Engineer: The target is a bacterial protein with a HicB-like antitoxin domain, from a toxin-antitoxin system. Its site spans a set of strands, a helix and nearby loops, and the binder is a 94-residue minibinder.

Target sequence: MKKNKQLSYYLDLDYTMRLKKNVDGSYFVEVEELPGCFSEADSKQAALTMIEDAKKTWLEVALERKISIPEPVQDEYSGKLHLRLPKFLHRTLVYHARREGVSLNTYITSNLSRDI

Starting binder: SKSREAFIELIELLIDLFEKSLAKIEAAGAKEALKLLKQFMKEAHKYRRKYKDLVTEKQLAIYDKTAQAFTTELLAIVLEKKKKEKEEADNNNN

A model of the two together, with the target as the first chain:
Amino acid sequence: MKKNKQLSYYLDLDYTMRLKKNVDGSYFVEVEELPGCFSEADSKQAALTMIEDAKKTWLEVALERKISIPEPVQDEYSGKLHLRLPKFLHRTLVYHARREGVSLNTYITSNLSRDI
Amino acid sequence: SKSREAFIELIELLIDLFEKSLAKIEAAGAKEALKLLKQFMKEAHKYRRKYKDLVTEKQLAIYDKTAQAFTTELLAIVLEKKKKEKEEADNNNN
Repeated sequence: MKKNKQLSYYLDLDYTMRLKKNVDGSYFVEVEELPGCFSEADSKQAALTMIEDAKKTWLEVALERKISIPEPVQDEYSGKLHLRLPKFLHRTLVYHARREGVSLNTYITSNLSRDI
Repeated sequence: SKSREAFIELIELLIDLFEKSLAKIEAAGAKEALKLLKQFMKEAHKYRRKYKDLVTEKQLAIYDKTAQAFTTELLAIVLEKKKKEKEEADNNNN
């Protein structure tokens, strides 16, 4: 079954705001998960108020144009992993990666992706 | 009258900025188009700050609504480019 998600669903999500003070003293705010969702104003309060209007506009455009809308997630996974490997396995992985002309990371990632 | 002249200058600056940004965004890939959208919004705000004490609040509200409409049009183009590039990338991985 398809989930029909409306504007109100997305407006209630906990999107991540990034606030930055520009060199000229103005403030820039962006929604990290929504590329192109920005506001800029002369005060911190004004910029934070305007970003809510910018978010609504972004979501309305995306819904109207049927563009995929990213949802904020608690990303506990950095994509970095530290492994301890038996020496023989380490050598074997290096050998096969070299034979295929790819990095060790690429070889490991490709093989793991095939088995998941 | 002086505020009217300042307001005309302000609107003409915004329209010129929009036309130039639109042309550049239409020709650009999605990553560059997003950068150009951000530049449009920053410049429109700089114009606003320069003229805010030279125009009436009513005139400034008209400017803000116009800038918002232009931003929405540019945003739609940027998002369509991102969608198209994602679809092309997905097809090439098959």

How do they meet?

Analyst: The structures and binding effects here are all computed, with nothing measured. Binder helix 2 lies across target F28, F38 and E40 and reaches the acidic D24 and D42. Binder helix 3 covers target T57, W58 and I67. Each step is made from the running best and compared with it.

Engineer: Step 1 is R49→P, in helix 2. The arginine forms salt bridges with target D24 and D42. What happens?

Analyst: The variant is expected to be a much weaker binder, so the start remains the running best. No reliable bound arrangement emerges. Proline removes the charge facing those aspartates and probably disrupts the helix too.

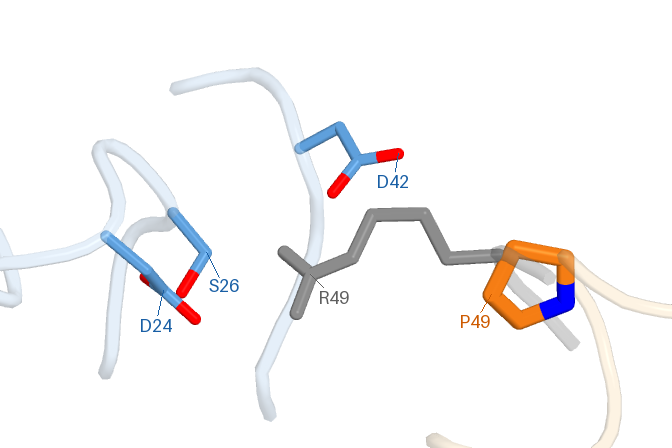
R49→P near target D24, S26 and D42, with the old side chain gray, the new one orange and target residues blue. Each close-up shows one of several predicted models, with close polar atoms joined by dashes; the discussion ignores those that don't recur across predictions.

Engineer: Step 2 is Q68→K, in helix 3, where the glutamine only grazes target T57.

Analyst: This is expected to be a stronger binder and becomes the running best. The lysine forms a salt bridge with target D53. A positive charge probably suits that acidic neighbourhood better than a neutral amide does.

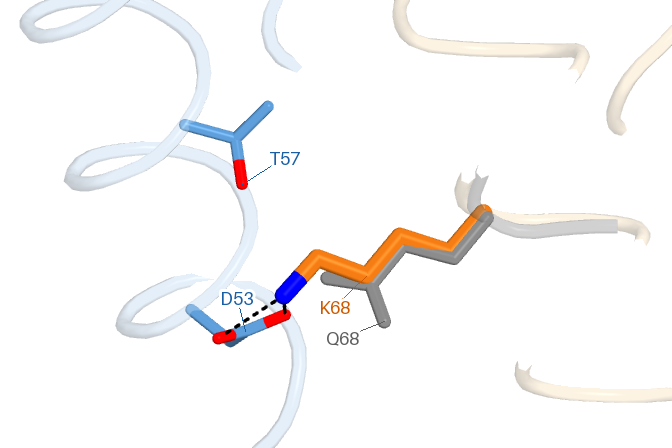
Q68→K with target D53 and T57.

Engineer: What about step 3, K82→M? That helix 3 lysine rests against target P35.

Analyst: With methionine, the design is expected to be a stronger binder, and the edit is kept. The partner is still target P35. Proline's nonpolar ring offers nothing to a charge, so a flexible hydrophobic neighbour is likely the better match.

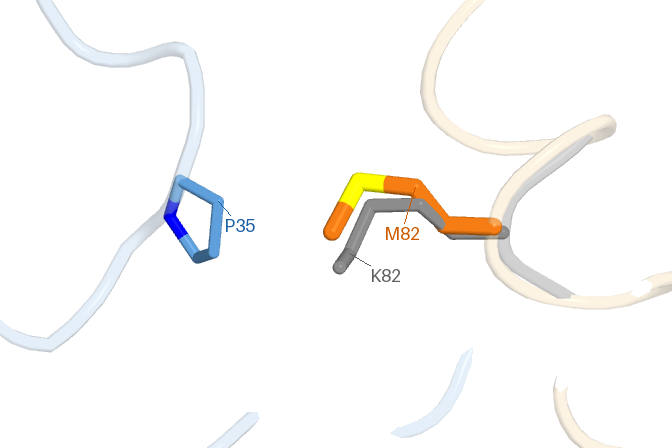
K82→M beside target P35.

Engineer: Step 4 pairs K42→R with K83→E. Binder K42, in helix 2, lies against target F28 and forms a salt bridge with E40. Binder K83, in helix 3, now only brushes target R65, K66 and I67.

Analyst: The result is expected to be a stronger binder, and both edits carry forward. Binder R42 keeps the salt bridge and trades target F28 for a hydrogen bond to N22. Binder E83 meets target I67 and hydrogen bonds to the backbone and side chain of target S68. Carboxylates are good acceptors, so those bonds may help, but neither edit can be credited alone.

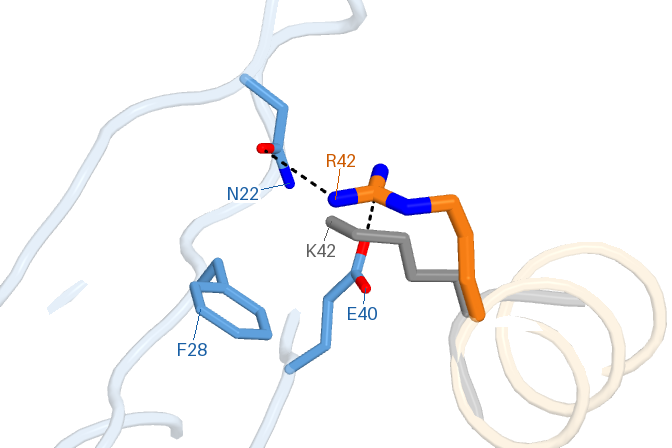
K42→R with target N22, F28 and E40.

Engineer: Step 5 is T72→Y. The threonine, in helix 3, sits against target T57.

Analyst: That variant is expected to be a weaker binder, so threonine stays. The tyrosine touches target T57 and V61 and hydrogen bonds to E64. Elsewhere, binder H45 gains a hydrogen bond to the backbone of target E40, and binder L75 reaches target V61. These gains don't explain the result, though a bulky ring may fit awkwardly between helices.

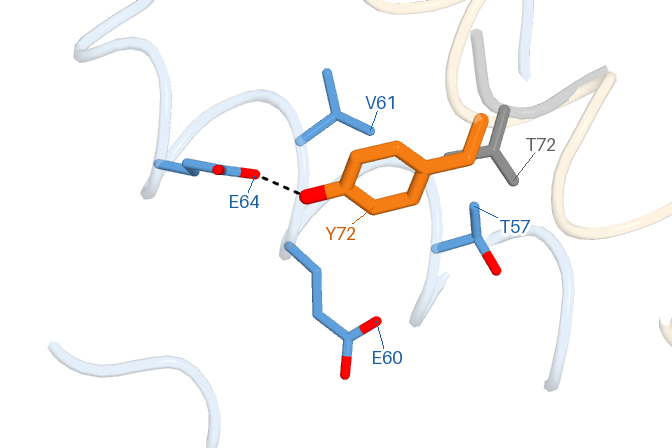
T72→Y with target T57, E60, V61 and E64.

Engineer: Step 6 combines L34→F and K68→R. Binder L34, in helix 2, contacts target P35 and F38, while binder K68 pairs with target D53.

Analyst: Together they give what is expected to be a much weaker binder, and neither is kept. Binder F34 touches target P35 and G36 but not F38, and binder R68 has no lasting partner. Binder L37 picks up target F38, and binder R42 leans onto target E40. The ring may be too large for its spot, but this step cannot separate the edits.

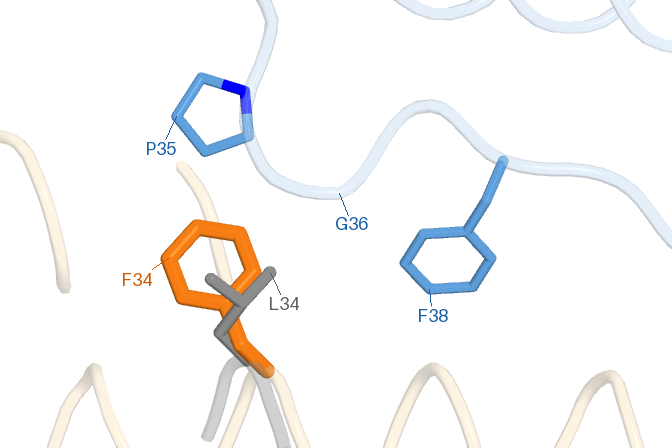
L34→F with target P35, G36 and F38.

Engineer: Step 7 makes R42→K, L54→K and T71→N. Binder R42 bonds with target N22 and E40. Binder L54, in helix 2, and T71, in helix 3, have no consistent contact with the target.

Analyst: This combination is expected to be a stronger binder and is the new running best. Binder K42 regains target F28 and keeps the E40 salt bridge, while binder K54 and N71 stay off the interface. Binder M41 adds target F28 and S39, and target F38 gains binder L37 while losing L34. Helix 2 may sit better on the strands, though no single edit is isolated. Evidently arginine is not required at binder position 42.

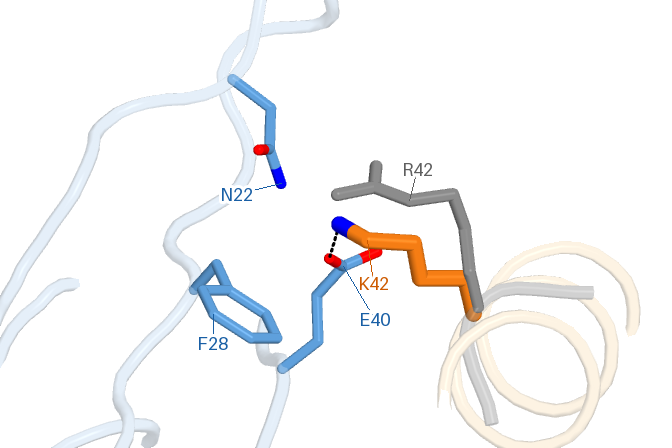
R42→K with target N22, F28 and E40.

Engineer: Step 8 is K68→R alone, replacing the lysine that pairs with target D53.

Analyst: It is expected to be about as strong a binder, and the running best keeps lysine. Arginine holds no persistent contact, which suggests that positive charge here matters more than a particular salt bridge. It also points to L34→F as the likely problem in step 6, although the background differs.

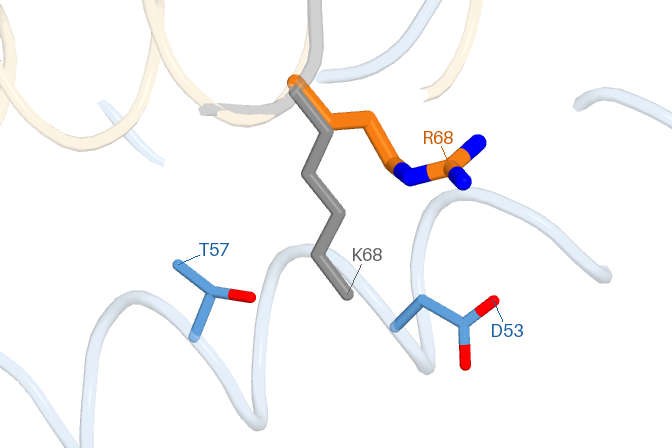
K68→R with target D53 and T57.

Engineer: In step 9 the edit is L79→N. This helix 3 leucine nestles against target W58 and I67.

Analyst: The asparagine version is expected to be a much weaker binder and is dropped. It cannot be placed on the target with confidence. A polar amide is probably a poor substitute for leucine against an aromatic ring and a hydrocarbon side chain.

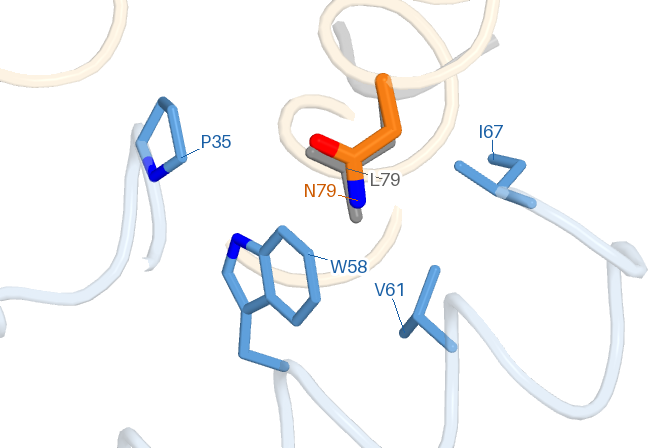
L79→N with target P35, W58, V61 and I67.

Engineer: Step 10 brings K42→V, H45→R and L79→Y. Binder K42 contacts target F28 and E40, and binder L79 contacts target W58 and I67. Binder H45, in helix 2, lies over target E40 and A41 and hydrogen bonds to D42.

Analyst: This design is expected to be a much weaker binder, so none of the edits is kept. Its position on the target is too uncertain to assign contacts. Valine cannot form a salt bridge, and arginine and tyrosine may crowd their sites, so any of them could contribute.

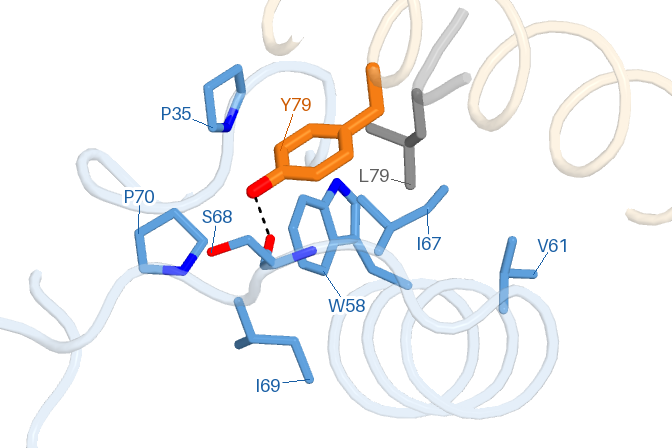
L79→Y among target residues including P35, W58, V61 and I67.

Engineer: Step 11 is L34→M with A76→D. Binder L34 now rests on target P35, and binder A76, in helix 3, just skims target V61 and R65.

Analyst: The pair yields what is expected to be a much weaker binder and is discarded. Binder M34 touches target P35 and G36. Binder D76 presses against target V61 and R65, forming a salt bridge with the latter. Binder L79 shifts from target I67 to V61, and target S68 loses its backbone hydrogen bond to binder E83 while gaining a bond to binder K86. A charge beside valine may unsettle helix 3 despite the salt bridge, but the methionine could also be responsible.

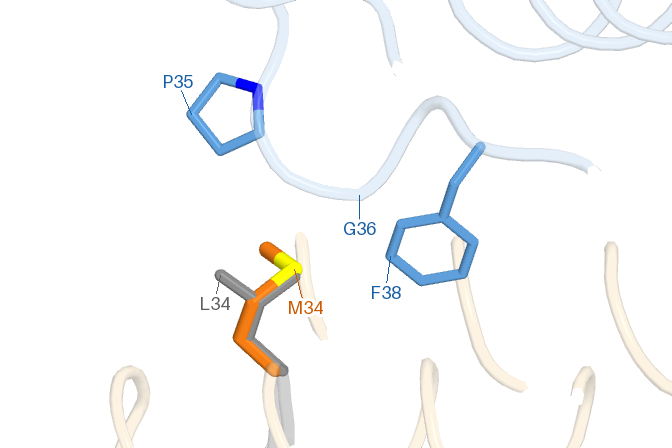
L34→M with target P35, G36 and F38.

Engineer: How does step 12, K38→I, fare? That helix 2 lysine stretches across target F28 and F38.

Analyst: It is expected to be a weaker binder, so lysine remains. Isoleucine keeps target F38 but loses F28. Lysine's long carbon chain can act as a hydrophobic surface, and a shorter, branched side chain probably cannot span both rings.

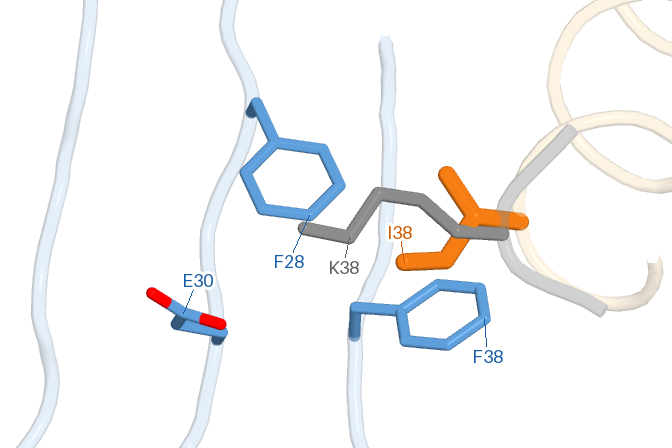
K38→I with target F28, E30 and F38.

Engineer: Step 13 is L37→P, at a helix 2 leucine that contacts target F38.

Analyst: With proline there, the design is expected to be a much weaker binder, and leucine is retained. Proline has no stable contact, and binder M41 loses target F28, F38 and S39, although binder E73 gains a salt bridge with target R65. Lacking a backbone amide hydrogen, proline likely distorts the helix, which would explain losses a turn away.

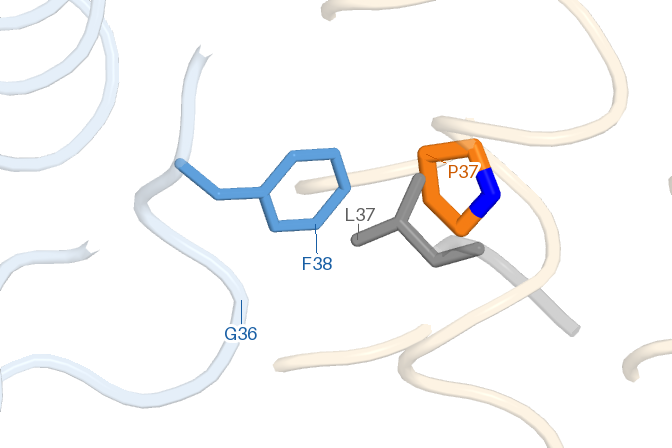
L37→P with target G36 and F38.

Engineer: Step 14 is K52→S. The lysine, in helix 2, forms a salt bridge with target D42.

Analyst: This one is expected to be a binder of similar strength, and the running best is unchanged. Serine makes no regular contact, so that bridge seems dispensable, perhaps because binder H45 and R49 already engage target D42.

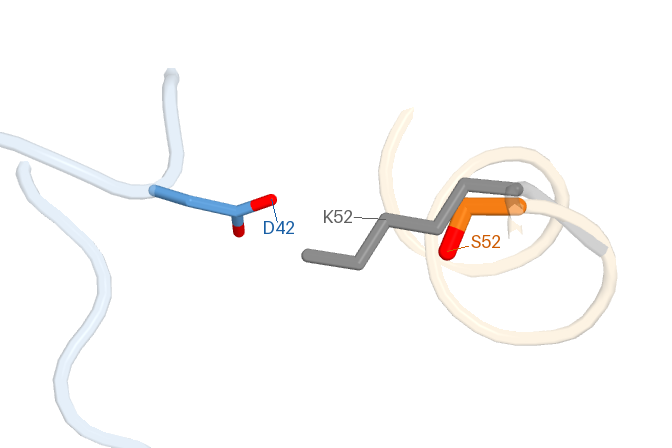
K52→S beside target D42.

Engineer: Step 15 joins M41→Q and H45→Y. Binder M41, in helix 2, covers target F28, F38, S39 and E40. Binder H45 touches target E40 and A41 and hydrogen bonds to D42.

Analyst: The variant is expected to be a weaker binder, so both edits are left behind. Binder Q41 retains only target F38. Binder Y45 keeps histidine's partners, adding target S26 and a hydrogen bond to the backbone of target A41, while binder R49 lies less snugly against target D42. Losing methionine's nonpolar coverage may outweigh the gains, but the edits are not separated.

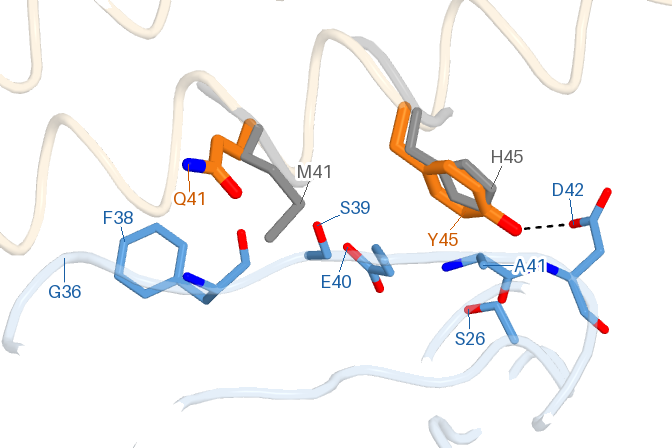
H45→Y and M41→Q with target S26, F38, S39, E40, A41 and D42.

Engineer: Step 16 is L79→D, again at the leucine against target W58 and I67.

Analyst: Aspartate gives what is expected to be a much weaker binder, and leucine stays. There is no trustworthy bound structure. As with asparagine, a polar group probably suits this hydrophobic patch badly, and burying a charge is costly.

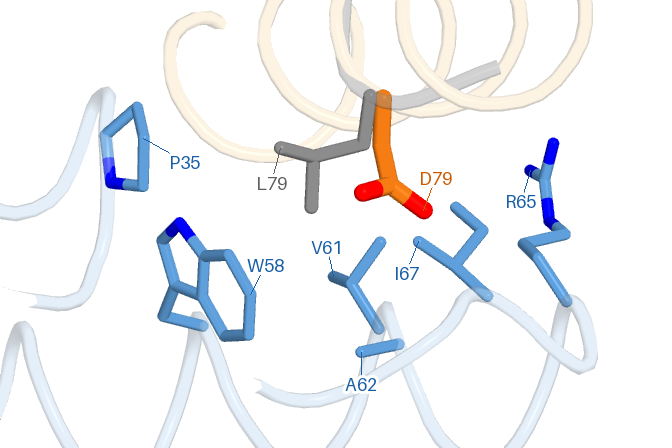
L79→D, laid onto the earlier design's pose, with target P35, W58, V61, A62, R65 and I67.

Engineer: Which design is best overall?

Analyst: The one from step 7, which is expected to be a much stronger binder than the start and has a confidently predicted interface. It carries L54→K, Q68→K, T71→N, K82→M and K83→E, with position 42 back at lysine.

Final binder: SKSREAFIELIELLIDLFEKSLAKIEAAGAKEALKLLKQFMKEAHKYRRKYKDKVTEKQLAIYDKTAKAFNTELLAIVLEKMEKEKEEADNNNN

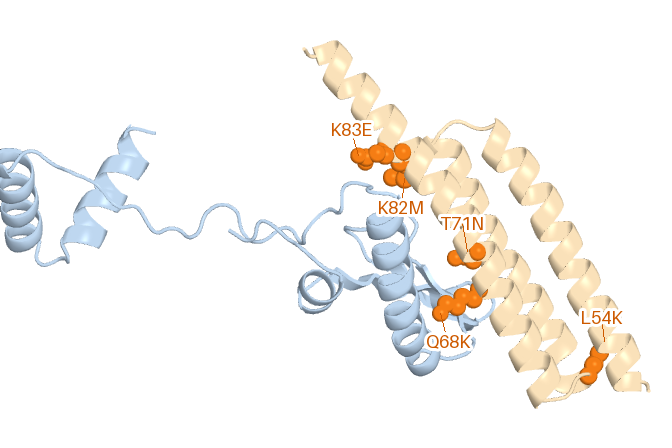
The whole final complex, with the target pale blue, the binder pale orange and side chains that differ from the start as orange spheres.

Engineer: So what does this target want from a binder?

Analyst: On helix 2, the predictions favor nonpolar contact from binder L34, L37, M41 and the long stem of K38, spread over target P35, F28 and F38. Beside that, binder K42, H45 and R49 offer positive charge or hydrogen bonds to target E40, D42 and D24. Binder position 42 accepts lysine or arginine, and 52 tolerates serine.

On helix 3, they favor a positive residue at 68 near target D53, compact threonine at 72, leucines at 75 and 79 against target W58, and methionine at 82 against target P35. The best design also pairs binder E80 with target R65 and binder E83 with target S68, though neither is tested alone.

They disfavor proline within helix 2, polar replacements at binder position 79, tyrosine at 72, isoleucine at 38 and probably phenylalanine at 34. Extra contacts alone do not ensure stronger predicted binding, so the safer course is to preserve the helices and their hydrophobic fit.